Q: What surface of the target does the binder cover?

A: The target is a bacterial DUF5615 domain-containing protein. The binder, a nanobody, covers a loop and the neighbouring helical surface, where acidic side chains lie beside nonpolar ones.

Q: Here are the sequences, each numbered consecutively, without antibody numbering.

Target: MASFYANENFPLQVVEHLRALGHDVLTSHDAGQANQAIPDEEVLDYATNVGRIVVTLNRRDFILLHRRHPNHAGIVVCTVDADFSGQAQRVRDAVCAVEGMRSQLVRVNRPS

Starting nanobody: EVQLVESGGGLVQAGGSLRLSCVASGIDIEGRWLAWYRQPPGNERDWVATIGRRYTNYADSVKGRFTVSRDNAKNTLYLQMNSLEPEDTATYYCWDFKYLIWGQGTLVTVSS

Here is the predicted structure of the unmutated complex.
């Protein structure tokens, strides 16, 4: 079971499916961070401070942040995918495929 | 046991100033993500200010009048409130983003 932080604009339906798979997912609304215009660098700092894997659609910015600040609790970058249940399962599978997400960035793509 | 205890509330005339304190125990506030919220009488809790490791931000209604800060040696979060208006009347709460806990609140009443 992994703990996630879903940044603003990550689909709530995917969050709900991840929770149904048994994962602890904290959204920006749950954390009281919605509508505060928090820069992505600070989102990563927050998630690291609380020991949560960032799950995000903002691939480019978080890949760059991973390179600049590799000492984090984990990052999952996703492509946009209308298959919310399938995306949640692929996130779970990607996280389970590594032996711990500390300092790791994994990519979850929509299947072709 | 993790506790947040607010103090410093009271009755103040419009245009006046107050400094609220939130003393933390069971946790170290250095670098920690914390916030102030307030609940006006008969209303829901509203976000006031957030402080992270390198981040601060304020609700538009308090920008320029309120300042959030911390004193790591006293393990205390502060909210300096200047130019108080009757609309600032509320119970003020300290919030911890890691354990998702509230303090008990401190009442601020601003009279005209």
């Amino acid at each position: 079971m992994a703990s996630f932080y879903a940044n603003e604009n990550f689909p709530l339906q995917v969050v709900e499916h991840l929770r149904a798979l048994g994962h602890d997912v904290l959204t920006s609304h749950d954390a009281g961070q919605a509508n505060q215009a928090i820069p992505d660098e600070e989102v990563l700092d927050y998630a690291t401070n609380v020991g949560r894997i960032v799950v995000t659609l903002n691939r480019r910015d978080f890949i760059l942040l991973h390179r600049r600040h590799p000492n984090h609790a984990g990052i999952v970058v996703c492509t946009v995918d209308a298959d919310f249940s399938g995306q949640a399962q692929r996130v779970r599978d990607a996280v389970c495929a590594v032996e711990g997400m500390r300092s790791q960035l994994v990519r979850v793509n929509r299947p072709s | 046991e993790v506790q947040l205890v607010e103090s410093g509330g009271g009755l103040v005339q419009a245009g006046g100033s107050l400094r609220l304190s939130c003393v933390a125990s069971g946790i170290d506030i250095e670098g920690r993500w914390l916030a102030w919220y307030r609940q006006p009488p008969g209303n829901e809790r509203d976000w006031v200010a957030t402080i992270g490791r390198r981040y601060t931000n304020y609700a538009d209604s308090v920008k320029g009048r309120f300042t959030v800060s911390r004193d790591n040696a006293k393990n205390t979060l502060y909210l300096q409130m200047n130019s108080l208006e009757p609309e600032d009347t509320a119970t003020y709460y300290c919030w911890d983003f890691k354990y998702l806990i509230w303090g008990q609140g401190t009442l601020v009443t601003v009279s005209s």

How are changes judged?

A: Each trial changes the nanobody and is compared with the template, the best design so far. All structures and outcomes here are computed, so they are plausible but untested.

Q: What does R53L/Y55Q/N57H do in CDR2?

A: It is predicted to be very harmful, leaving no reliable pose. In the template, Arg53 forms a salt bridge with target Asp45, Tyr55 rests on Ile38, Pro39 and Glu42, and both Tyr55 and Asn57 hydrogen-bond to the backbone of Gln36. Losing the charge or the ring could each matter.

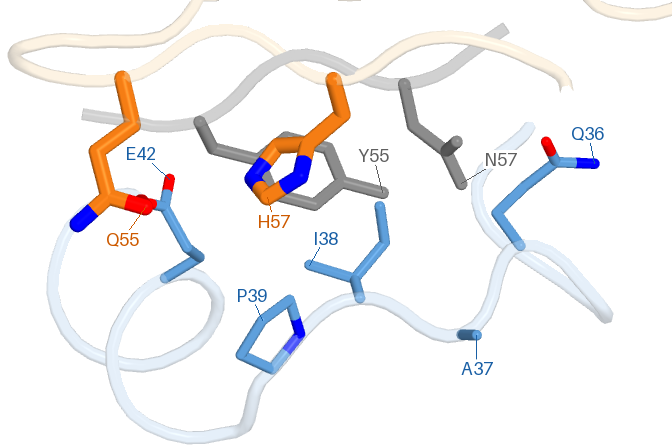
Y55Q/N57H beside target Gln36, Ile38, Pro39 and Glu42, with old side chains gray, new ones orange and target residues blue. The close-ups each come from a single predicted structure, whose polar contacts are dashed; the text counts only contacts that most of the models share.

Q: And R54L/N57Q/F97L?

A: The prediction is very harmful, with placement uncertain. Leucine cannot keep Arg54's salt bridges to target Glu41 and Glu42. The set also lengthens Asn57 and removes the CDR3 ring that lies against target Ala31, Gly32, Gln33 and Tyr46, so blame cannot be assigned.

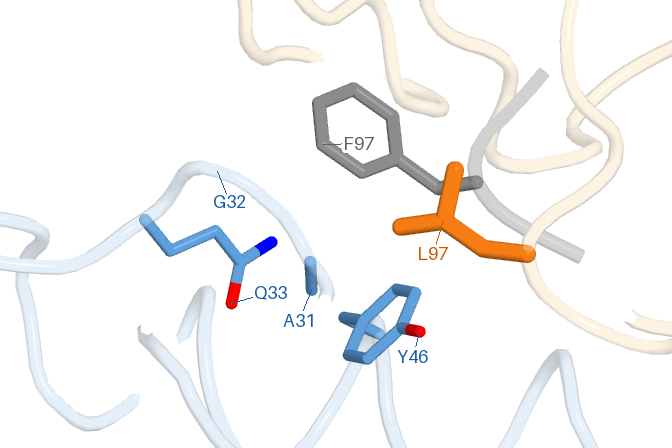
F97L near target Ala31, Gly32, Gln33 and Tyr46.

Q: What about T50L alone?

A: This CDR2 change is predicted to be very harmful, and no dependable complex emerges. Thr50 hydrogen-bonds to target Gln36. Leucine lacks the hydroxyl and may be too bulky here.

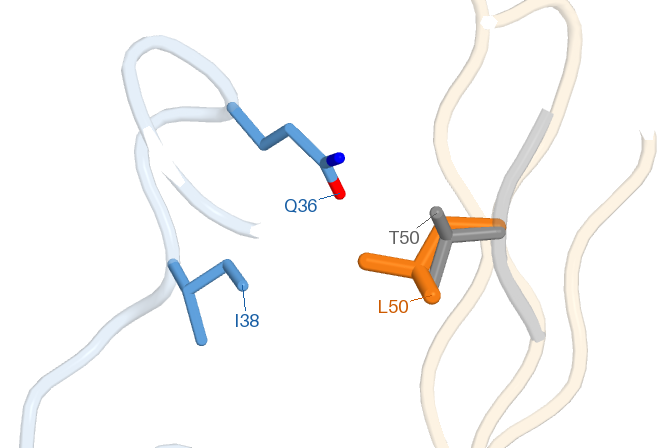
T50L laid onto the template's pose, near target Gln36 and Ile38.

Q: How does K98I fare in CDR3?

A: It comes out as very harmful in the prediction, without a settled pose. Lys98 leans on target Val50, which should also suit isoleucine, so the contacts do not explain this.

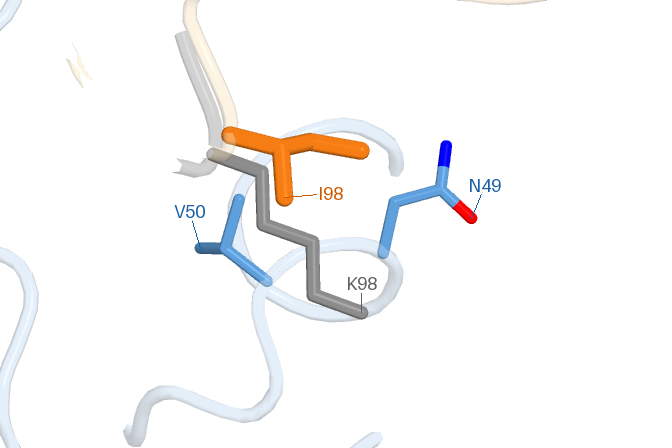
K98I beside target Asn49 and Val50.

Q: What follows from R53E/N57E/F97L?

A: A very harmful effect is predicted, with no clear docking. Glu53 puts a negative charge where arginine pairs with target Asp45, and Glu57 adds another near an acidic surface. Repulsion is plausible, though the loss of Phe97's ring may contribute.

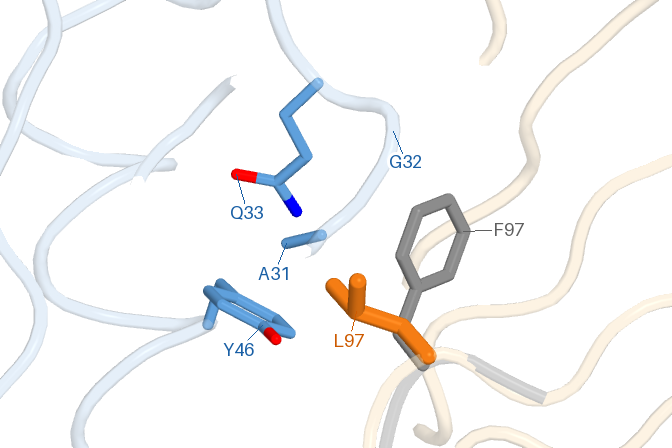
F97L overlaid on the template's pose, with target Ala31, Gly32, Gln33 and Tyr46.

Q: And F97P?

A: It is predicted to be helpful and becomes the template. Pro97 gives up phenylalanine's contacts with target Ala31, Gly32 and Gln33 and its backbone hydrogen bond to Tyr46, and sits against Tyr46 and Val50. Its compact, rigid ring may suit that nonpolar patch. Elsewhere, framework Tyr37 and Trp47 gain contacts with target Asp30 and Gly32, while Asn57 replaces Thr50 in bonding to the Gln36 side chain.

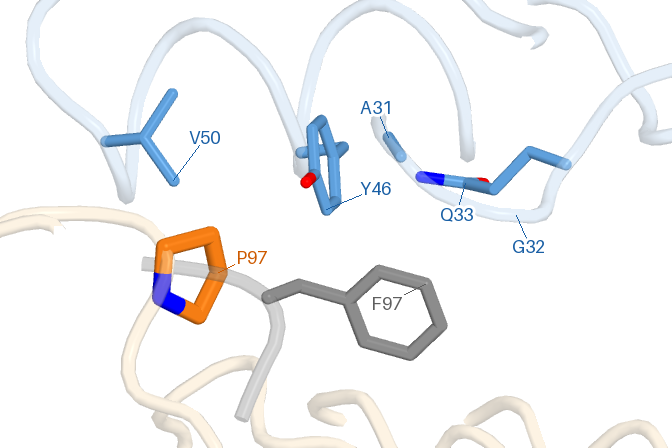
F97P among target Ala31, Gly32, Gln33, Tyr46 and Val50.

Q: What does L100K do?

A: The model rates it very harmful and cannot place the binder with confidence. Leu100, in CDR3, only grazes target Arg52. Lysine might be repelled there, but so faint a contact explains little.

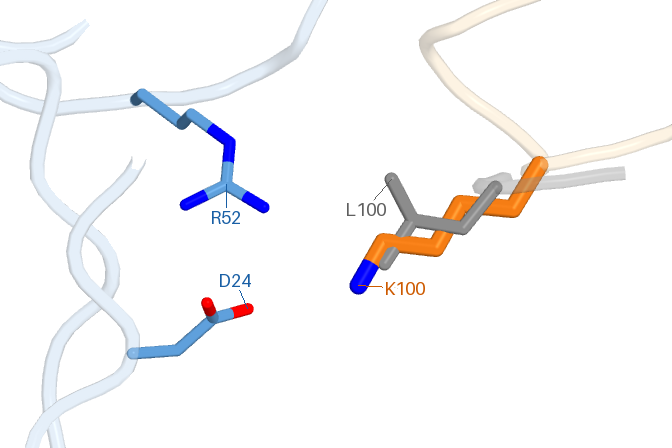
L100K near target Asp24 and Arg52.

Q: How about R53I/R54S/Y58L?

A: Together they are predicted to be very harmful, and the pose becomes unreliable. Both arginines go, with their salt bridges to target Asp45 and Glu42, while Tyr58 merely brushes Gln36. Lost charge pairing is a possible cause, but is not isolated.

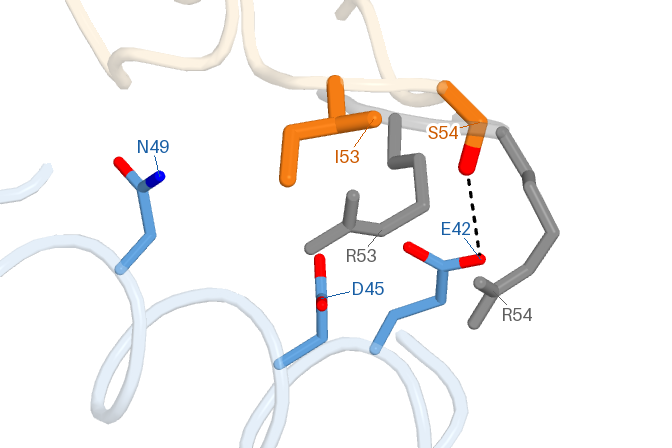
R53I/R54S opposite target Glu42, Asp45 and Asn49.

Q: And Y58R by itself?

A: That is predicted to be very harmful. Arg58 holds no lasting target contact. The binder's Arg53 and Arg54 gain packing, but Tyr37 and Trp47 lose their contacts with target Asp30 and Gly32. Tyr58 may support the binder's shape, though the contacts leave this open.

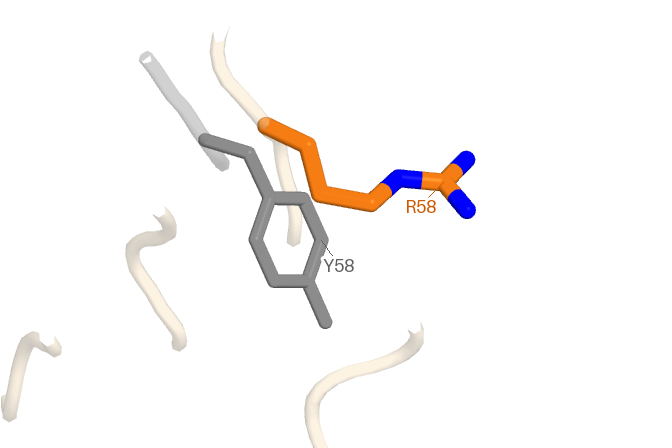
Y58R, with no target residue close enough to be drawn.

Q: What happens with Y55W?

A: The change is predicted to be very helpful, and it joins Pro97 in the template. Tyr55 by now touches only target Ile38 and Glu42, whereas Trp55 also spans Gln36, Ala37 and Pro39. The broader ring probably covers this loop better. The binder's Trp33 gains target Gln33 and Ile38, and Thr50 bonds to Gln36 again, although the contacts gained with F97P at Tyr37, Trp47 and Asn57 lapse.

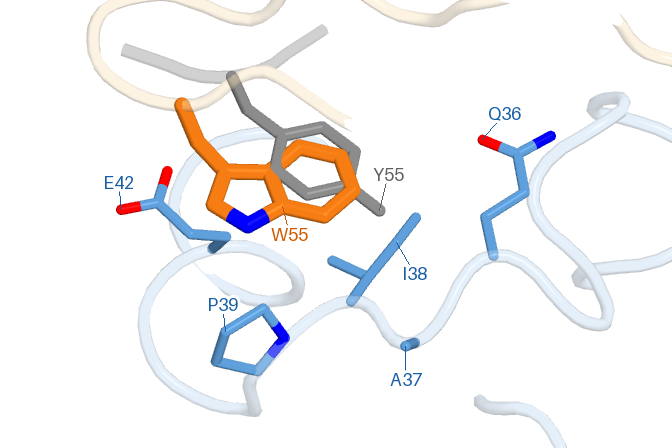
Y55W against target Gln36, Ala37, Ile38, Pro39 and Glu42.

Q: What of R32L/T50Y/N57K?

A: This set is very harmful by prediction, yielding no trustworthy pose. Arg32 in CDR1 hardly reaches target Asn49, but Thr50 and Asn57 both hydrogen-bond to Gln36. Larger replacements may crowd that residue, though the changes cannot be separated.

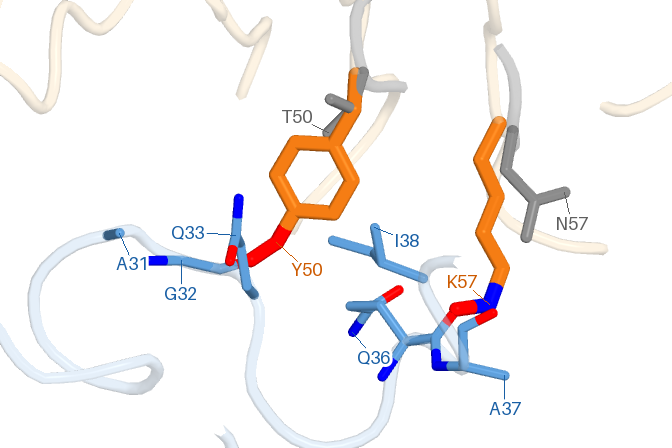
T50Y/N57K around target Gly32, Gln33, Gln36 and Ile38.

Q: And W33N in CDR1?

A: It is predicted to be very harmful, with no convincing complex. Trp33 contacts target Gln33, Ile38, Glu42, Tyr46 and Asn49 and hydrogen-bonds to Asp45. Asparagine is probably too small to fill that space.

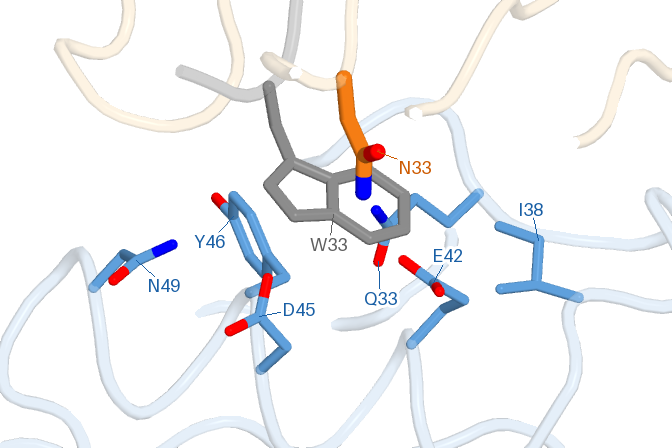
W33N facing target Gln33, Ile38, Glu42, Asp45, Tyr46 and Asn49.

Q: How does W55M compare?

A: Methionine is predicted to be harmful. It keeps target Ile38, Pro39 and Glu42 but gives up Gln36 and Ala37, and the binder's Trp33 loses Gln33 and Ile38. Despite some new contacts elsewhere, a flexible chain seems a poorer cover than the broad ring.

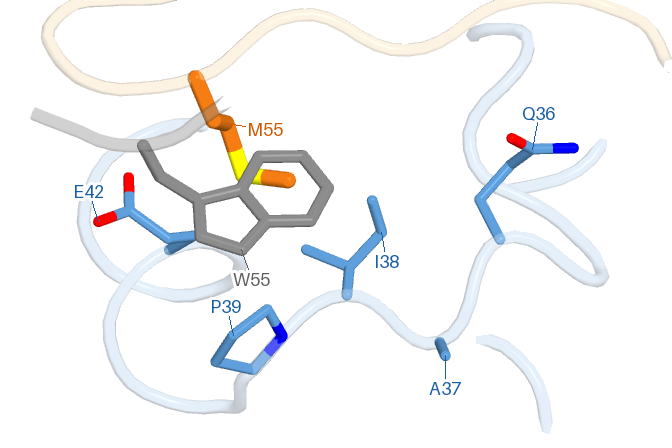
W55M beside target Gln36, Ala37, Ile38, Pro39 and Glu42.

Q: What does I29V/G52S/K98I do?

A: The combination is predicted to be helpful, and all three enter the template. Position 29 in CDR1 makes no steady contact before or after. Ser52 in CDR2 adds a hydrogen bond to target Glu42 that glycine lacked, and Ile98 touches Tyr46 as well as Val50, while some contacts with Asn49 and Asp45 fade. No change can take sole credit. K98I alone is predicted to be very harmful in the starting design, so its effect may depend on its neighbours.

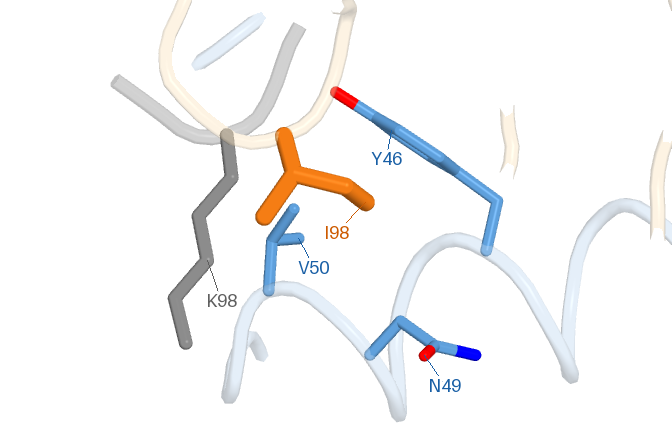
K98I near target Tyr46, Asn49 and Val50.

Q: And W33N/R54K/N57S?

A: Here the predicted effect is very harmful, and the binder's position is unresolved. Arg54 now only skims target Glu42, and serine shortens the side chain that bonds to Gln36's backbone. Losing Trp33's broad contact could suffice, given the result for W33N alone.

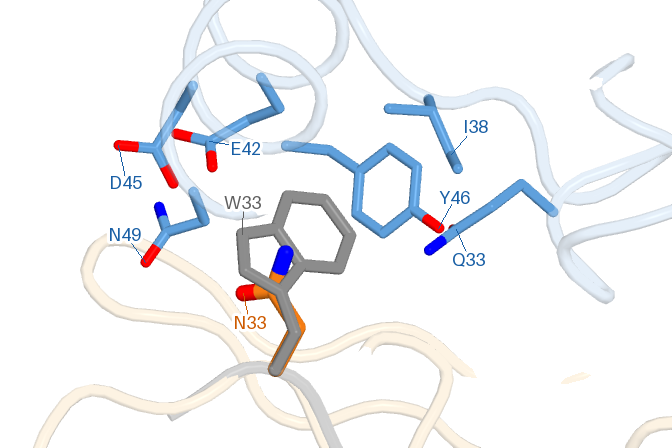
W33N placed on the template's pose, amid target Gln33, Ile38, Glu42, Asp45 and Tyr46.

Q: What about N57D?

A: It is predicted to be very harmful, with no credible pose. Asn57 probably donates its hydrogen bond to a backbone carbonyl of target Gln36. Aspartate has a similar shape but cannot donate, and it brings a negative charge.

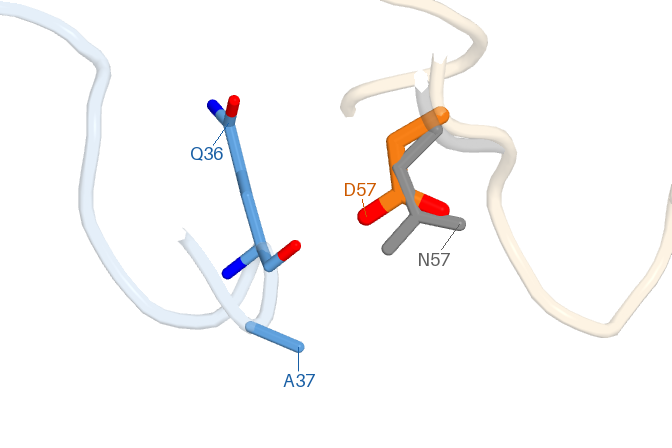
N57D superimposed on the template's pose, next to target Gln36 and Ala37.

Q: Which design is best overall?

A: The one carrying I29V/G52S/Y55W/F97P/K98I, which is predicted to be far better than the start and has a confidently modelled interface.

Its sequence: EVQLVESGGGLVQAGGSLRLSCVASGIDVEGRWLAWYRQPPGNERDWVATISRRWTNYADSVKGRFTVSRDNAKNTLYLQMNSLEPEDTATYYCWDPIYLIWGQGTLVTVSS

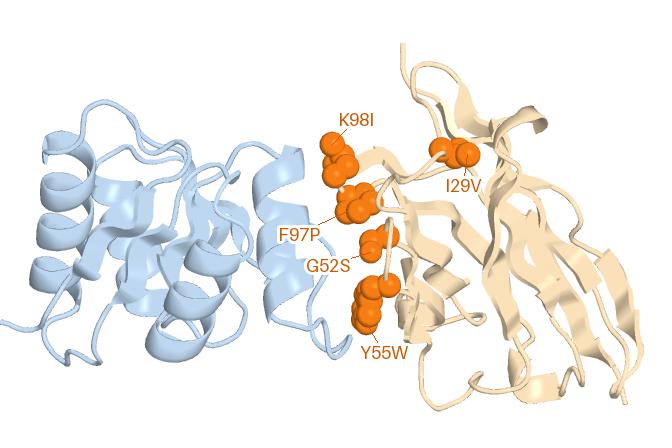
The final complex, with the target pale blue, the binder pale orange and side chains that differ from the start as orange spheres.

Q: What does this target want from a binder?

A: The predictions favor tryptophan at binder position 33, between target Ile38, Asp45 and Tyr46, and another at 55, across the loop around Pro39. They favor small hydrogen-bonding side chains, Thr50 and Asn57, at target Gln36, which framework Tyr37 and Trp47 also engage. Target Tyr46 suits a compact proline at binder position 97. Ser52 against target Glu42 and Ile98 against Val50 fit too, but are supported only as part of a combination.

They disfavor shrinking either tryptophan, bulk at position 50, negative charge at 57, and the positive replacements tried at 58 and 100. Keeping Arg53 and Arg54 near the acidic helix looks prudent, although neither is changed alone and neither holds a salt bridge in the final model.